User: How does this nanobody sit on its target, an aconitase X swivel domain-containing protein from an unclassified Mesorhizobium?

Target: MISDALPILALEKPINLWGGLDPRDGTITDGGHPQRGQSIAGKVVILPGTHGSSSGVSILIDAVRRGFGPAAIVVRRPDPQIAIASLLARELYGTTLPVKVANADEYSQLEKQRSISVAHLFPSRDQNS

Starting nanobody: QVQLVESGGGLVQAGGSLRLSCAASGSISNLILMGWYRQAPGKQREVVATSIGGGYIHYADSVKGRFTISRDNDKNTVDLQMNNLKPEDTADYYCRALLLSPSGGITFYWGQGTQVTVSS

Modelled complex:
């Protein structure tokens, strides 16, 4: 059953990971963010981008280490802070932070959805077609 | 291009101390991580301690309380103070750096390594 669907949290604005995310529970703490007070923990986060210091990589890693990271992150374009965080979470803690770079149609569709399973977000398929 | 130069390795008796130092030089952009890894004979390379931007520090469980990492962003150096050394700390110690280029590329560098031998 693909009923292991996880809630989607579509962020309305980019997030400042440094000072804008509480790693102890995954809460958005950025005072200028319209979704302040919501948690990324356990959710498929549709992320328009990150801004601020690259030191924010450490905040996301700490959230993941504590068990309050997102279940996956979807970006429209490659985001270096997210990529580094995913890599280091695996290397330092053996944990997976799945990251998808979605095309425009897929990104727009996901922004409007309530949930999706990680399996649907990252389908296995043969690349030799 | 970036080069990492380690120093401070050597032979020490159990219970003793050593300080490793690593300096990064060259075309240094956004230096995200500097840290220390080690590889004992017949074992896989493992993390010892890392310093990630924003002051986040990770230690392997086996070295917590005995090793202290420190980073100097002005000099692009990372040091590892190793106290109360044990024979199981014997390994080649490698400096590692992770850089984010202006174009968004992620590049990893390793030093050549410095040998630490702890005798009983």
């Amino acid at each position: 059953m693909i009923s292991d669907a996880l809630p989607i949290l579509a962020l309305e604005k980019p997030i400042n990971l440094w000072g804008g995310l509480d790693p102890r529970d995954g809460t958005i703490t950025d005072g200028g963010h319209p979704q302040r007070g919501q948690s990324i923990a356990g959710k498929v986060v549709i992320l328009p981008g990150t801004h601020g210091s690259s030191s924010g990589v450490s905040i996301l890693i700490d959230a993941v280490r504590r068990g309050f990271g997102p279940a996956a992150i979807v970006v429209r374009r490659p985001d270096p802070q997210i990529a580094i965080a995913s890599l280091l979470a695996r290397e330092l803690y053996g944990t997976t932070l799945p990251v998808k770079v979605a095309n425009a149609d897929e990104y727009s569709q996901l922004e409007k959805q309530r949930s999706i399973s990680v399996a649907h977000l990252f389908p296995s398929r043969d690349q030799n077609s | 291009q970036v080069q990492l130069v380690e120093s401070g390795g050597g032979l020490v008796q159990a219970g003793g101390s050593l300080r490793l130092s690593c300096a990064a030089s060259g075309s240094i952009s956004n230096l995200i991580l500097m840290g220390w890894y080690r590889q004992a004979p017949g074992k896989q390379r493992e993390v010892v301690a890392t310093s990630i931007g924003g002051g986040y520090i990770h230690y392997a469980d086996s070295v917590k309380g005995r090793f202290t990492i420190s980073r100097d962003n002005d000099k692009n150096t990372v040091d590892l103070q190793m106290n109360n050394l044990k024979p199981e700390d014997t390994a080649d110690y490698y400096c590692r750096a992770l850089l984010l280029s202006p174009s968004g590329g992620i590049t990893f560098y390793w030093g050549q390594g410095t040998q630490v031998t702890v005798s009983s």

Expert: It covers a mostly helical patch. CDR1 and CDR3 meet target Ser54, Pro80, Ile84, Leu87 and Leu88, while CDR2 reaches from target Ser55, Ser58, Asp62 and Arg65 to Leu92 and Tyr93. Binder Arg96 forms a salt bridge with target Glu91, which framework Tyr37 also hydrogen-bonds. Numbering is sequential along each chain, not an antibody scheme. Every structure and outcome here is a computed prediction, not a laboratory measurement.

User: What does L33V+H58F do?

Expert: It comes out ahead in the prediction and becomes the best design so far. In CDR2, Phe58 gives up histidine's hydrogen bond to target Tyr93 but still rests against that residue and Leu92, a greasy surface that plausibly suits a nonpolar ring. Val33 in CDR1 only grazes target Leu88, which binder Ile52 now contacts. Neither mutation can be credited alone.

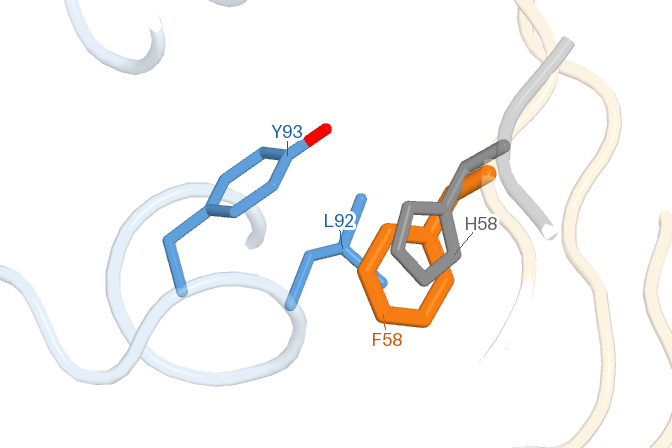
H58F beside target Leu92 and Tyr93, with the old side chain gray, the new one orange and target residues blue. Here and below, any dashes link polar atoms that lie close in one sampled model; the description keeps to bonds found in a majority of the models.

User: Building on that, what about L98F+I106L+F108Y in CDR3?

Expert: This step falls behind. Phe98 gains contact with target Leu87 and Leu88, but Leu106 lets go of target Ala83, and Tyr108 loses phenylalanine's hold on Leu87. Binder Asn30 also drops its hydrogen bond to target Ser54. The losses seem to outweigh the new packing.

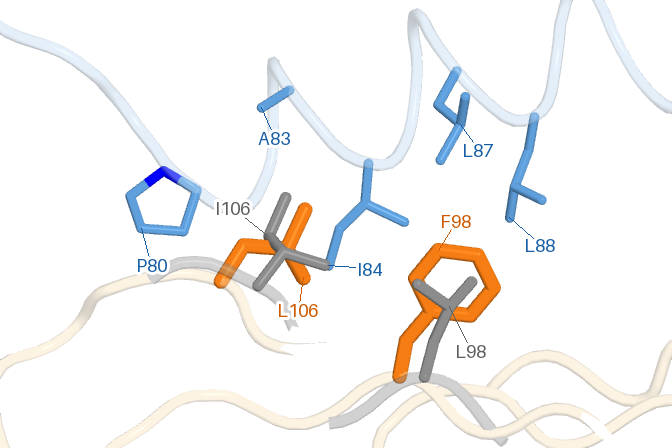
I106L and L98F near target Ala83, Ile84, Leu87 and Leu88.

User: And N30Y+R96N+F108I?

Expert: The variant lands far behind, with no reliable placement on the target. The replaced residues supplied a hydrogen bond to target Ser54, the salt bridge to Glu91 and packing against Leu87. Neutral asparagine cannot replace arginine's charge, which is one possible cause.

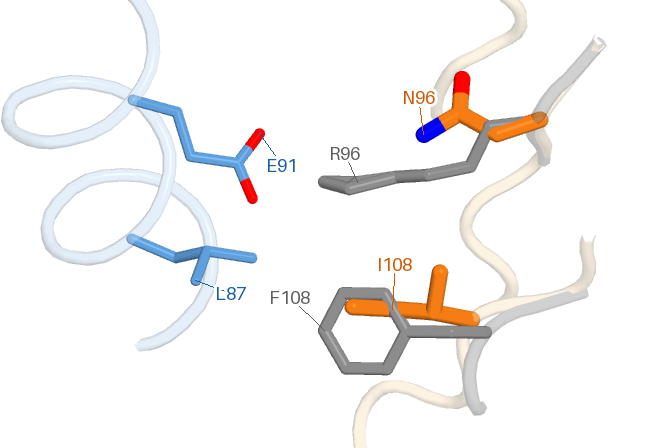
F108I and R96N, overlaid on the earlier pose, with target Leu87 and Glu91.

User: How does I32L+F108W fare?

Expert: It comes out ahead and is carried forward. Leu32 in CDR1 keeps isoleucine's contacts with target Ser54 and Ile84 and adds Val57. Trp108 lies against target Leu88, where phenylalanine met Leu87. Both may fit these nonpolar surfaces better, though their contributions are not separated.

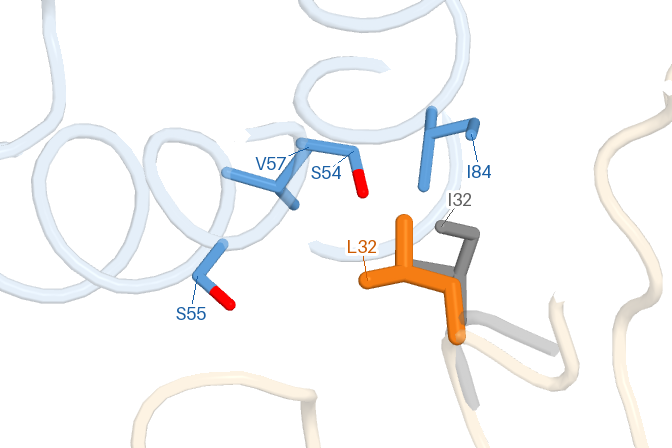
I32L among target Ser54, Val57 and Ile84.

User: What happens with Y56R+R96H?

Expert: The prediction puts it far behind and finds no trustworthy pose. Binder Tyr56 had rested on target Ser58, Ile61 and Asp62 while hydrogen-bonding Arg65 and Tyr93. Arginine lacks its ring and might repel target Arg65, while the shorter, mostly neutral His96 is probably a poor partner for target Glu91.

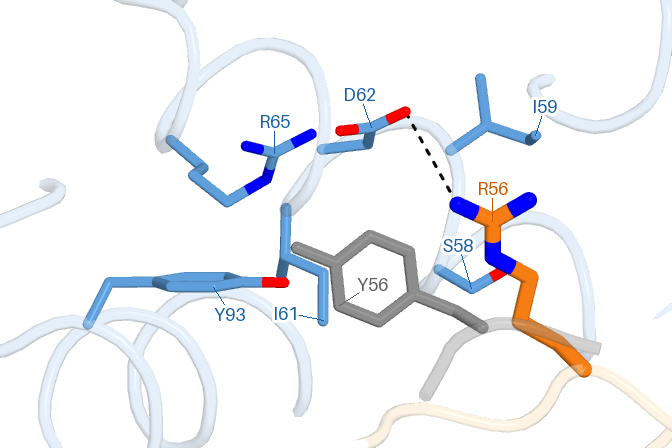
Y56R near target Ser58, Ile61, Asp62, Arg65 and Tyr93.

User: What about L32V+G54Q+G104I?

Expert: These mutations come out behind. Val32 only brushes target Ser54 and loses Val57 and Ile84, suggesting it is too short. Gln54 keeps the backbone hydrogen bond to target Ser55 and reaches Trp18, but neighboring binder Gly53 loses its bond to target Ser58. Ile104 finds no lasting contact.

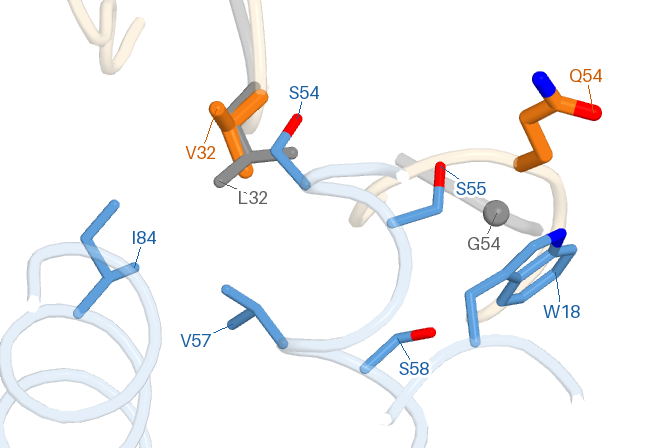
L32V and G54Q with target Trp18, Ser54, Ser55, Val57 and Ile84.

User: And V33T+Y56F+F58N?

Expert: Far behind the best design so far, with no dependable pose. Phe56 lacks the hydroxyl that bonded to target Arg65 and Tyr93, and Asn58 replaces the ring covering target Leu92 and Tyr93 with a small polar group. Either could matter. Binder Val33 had little contact to lose.

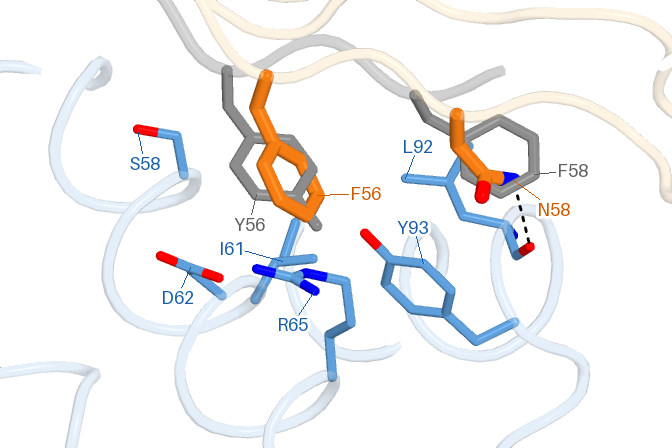
Y56F and F58N by target Asp62, Arg65, Leu92 and Tyr93.

User: How does Y56N+L100F do?

Expert: It trails by a wide margin. Asn56 packs against target Ser58 and bonds to its backbone, but no longer reaches Ile61, Asp62, Arg65 or Tyr93. In CDR3, Phe100 adds target Ser54 and Pro80 to leucine's Ile84 contact, while binder Asn30 loses its bond to that serine. The added bulk apparently cannot offset these losses.

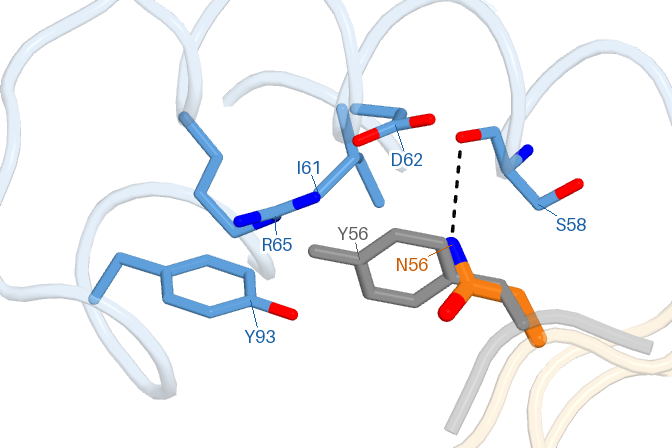
Y56N with target Ser58, Ile61, Asp62, Arg65 and Tyr93.

User: What does F58W+W108L change?

Expert: This step also ends up far behind. Trp58 meets target Leu92 and Tyr93 just as phenylalanine did, but Leu108 leaves Leu88, perhaps lacking tryptophan's reach. Binder Asn30 and Leu32 also lose target Ser54 and Val57, respectively, so the disturbance extends to CDR1.

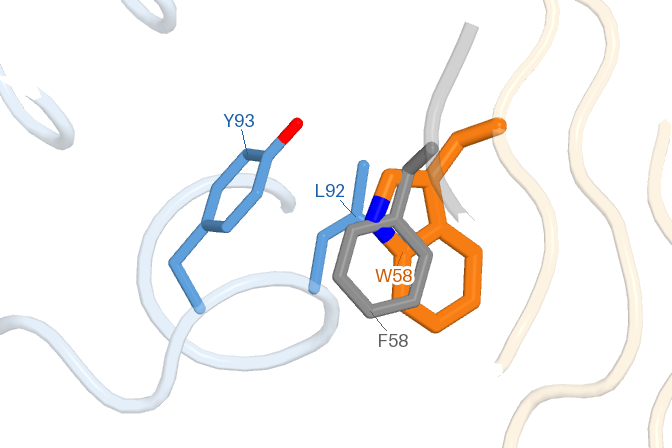
F58W against target Leu92 and Tyr93.

User: What about Y56M+I106Y?

Expert: It comes out behind. Met56 lies along target Ser58, Ile61, Asp62 and Tyr93 without tyrosine's hydrogen bonds, hinting that packing alone is not enough there. Tyr106 stays on target Ile84 and trades Pro80 for a hydrogen bond to Ser54. Binder Ile52 slips off target Leu88.

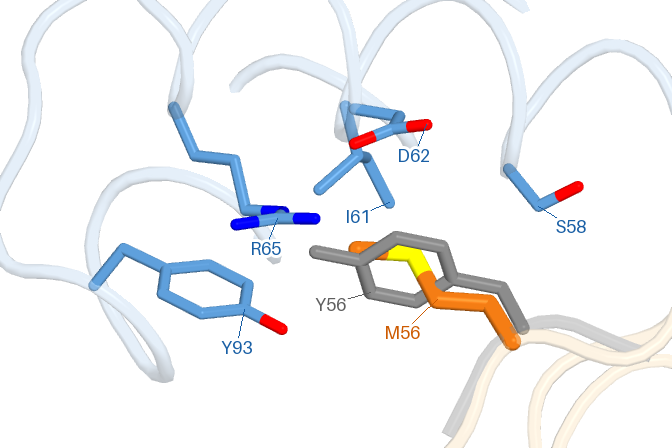
Y56M among target Ser58, Ile61, Asp62, Arg65 and Tyr93.

User: And G53A+L100I?

Expert: The prediction places this pair behind. Ala53 retains the backbone hydrogen bond to target Ser58, and Ile100 keeps target Ile84 while adding Pro80. The contacts do not explain the setback.

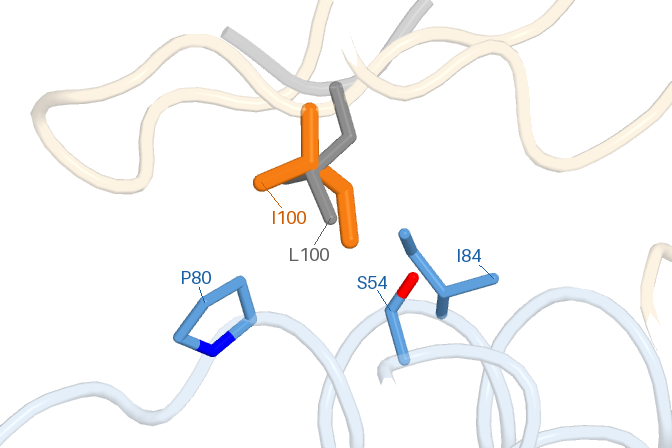
L100I near target Ser54, Pro80 and Ile84.

User: How does I52F+F58G+I106V turn out?

Expert: It drops far behind, and its placement becomes uncertain. Gly58 has no side chain to cover target Leu92 and Tyr93. Phe52 may crowd the spot where isoleucine met target Ser58 and Leu88, and Val106 offers less to Pro80 and Ile84.

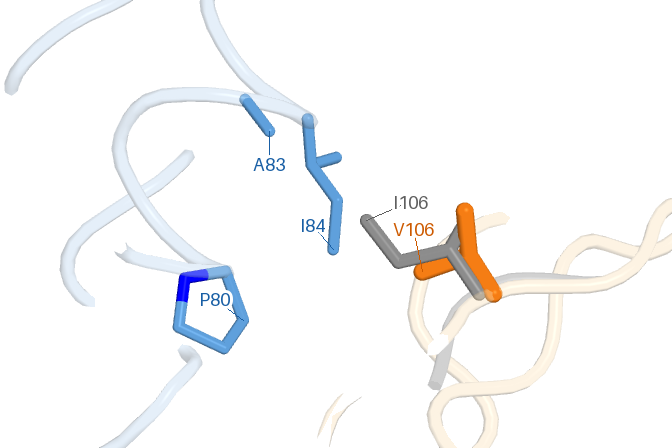
I106V, overlaid on the earlier pose, with target Pro80, Ala83 and Ile84.

User: What about G54S+G55D+L99D?

Expert: This comes out ahead and is the new best design so far. Binder Ser54 keeps the backbone hydrogen bond to target Ser55, Asp55 skims target Trp18, and Asp99 makes no persistent contact. Binder Tyr37 regains packing against target Glu91, but Leu32, Gly53 and Tyr56 lose target Ile84, Ser58 and Ile61, respectively. The contacts leave the gain unexplained, though replacing glycines might stiffen CDR2.

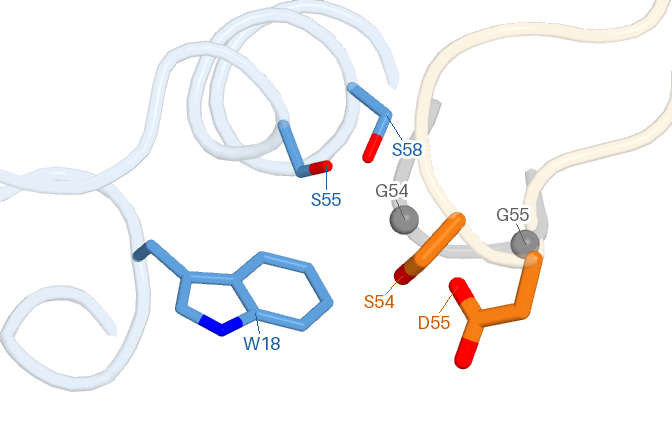
G54S and G55D near target Trp18, Ser55 and Ser58.

User: From there, what does Y56F+F58M+R96G do?

Expert: It finishes far behind, without a credible pose. It removes the hydroxyl bonded to target Tyr93, the ring on target Leu92 and the charge paired with target Glu91. Their shares cannot be separated, but every step replacing binder Arg96 has left the pose uncertain.

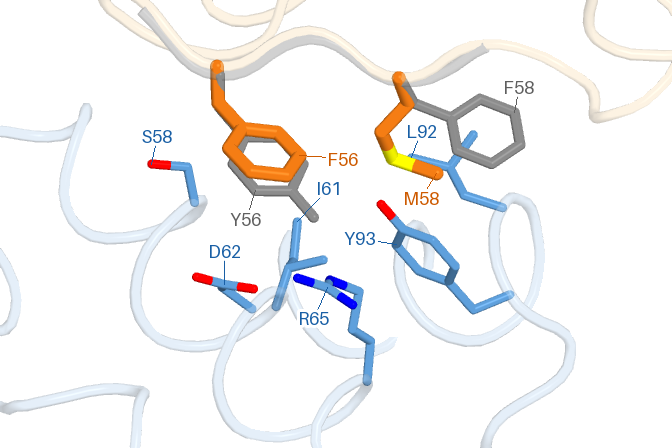
Y56F and F58M, overlaid on the earlier pose, with target Ser58, Asp62, Leu92 and Tyr93.

User: And G53Y+S54D?

Expert: The variant comes out behind. Tyr53 hydrogen-bonds target Ser54 and packs against Ser55, but binder Asp54 loses the backbone bond to target Ser55. Framework contact with target Leu92 shifts from Val47 to Thr50. Gains elsewhere, on target Ile84 and Trp18, apparently do not compensate.

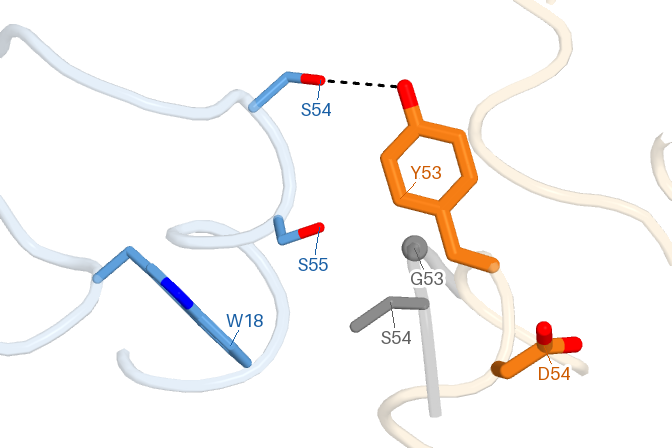
G53Y and S54D beside target Trp18, Ser54 and Ser55.

User: Which design is best overall?

Expert: The one carrying I32L+L33V+G54S+G55D+H58F+L99D+F108W. It comes out far ahead of the start, with a confidently predicted interface.

Final nanobody: QVQLVESGGGLVQAGGSLRLSCAASGSISNLLVMGWYRQAPGKQREVVATSIGSDYIFYADSVKGRFTISRDNDKNTVDLQMNNLKPEDTADYYCRALDLSPSGGITWYWGQGTQVTVSS

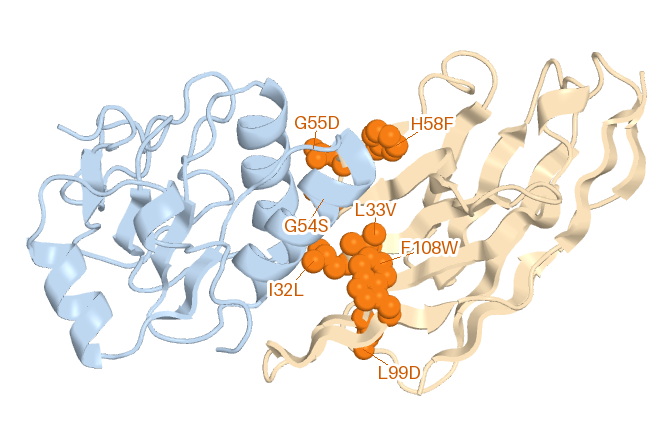
The whole final complex, with the target pale blue, the binder pale orange and side chains that differ from the start as orange spheres.

User: What does this target want from a binder?

Expert: The predictions favor broad nonpolar coverage with well-placed polar anchors, though mutations always came in groups, so each preference is an inference.

The anchors are binder Arg96 and Tyr37 at target Glu91, and binder Tyr56, whose ring covers target Ser58 and Asp62 while its hydroxyl bonds to Tyr93. Binder Asn30 and the backbone at position 54 add hydrogen bonds to target Ser54 and Ser55.

For packing, the predictions favor binder Phe58 on target Leu92 and Tyr93, Trp108 on Leu87 and Leu88, Leu32 on Val57, and Ile52 on Ser58 and Leu88. Aliphatic side chains at binder positions 98, 100 and 106 cover target Ile84, with Ile106 also meeting Pro80.

They disfavor combinations that replace binder Arg96, Tyr56 or Phe58, put an aliphatic residue at 108, shorten Leu32 or enlarge Gly53. Extra contacts alone do not ensure a better prediction, especially when they come at the cost of an anchor.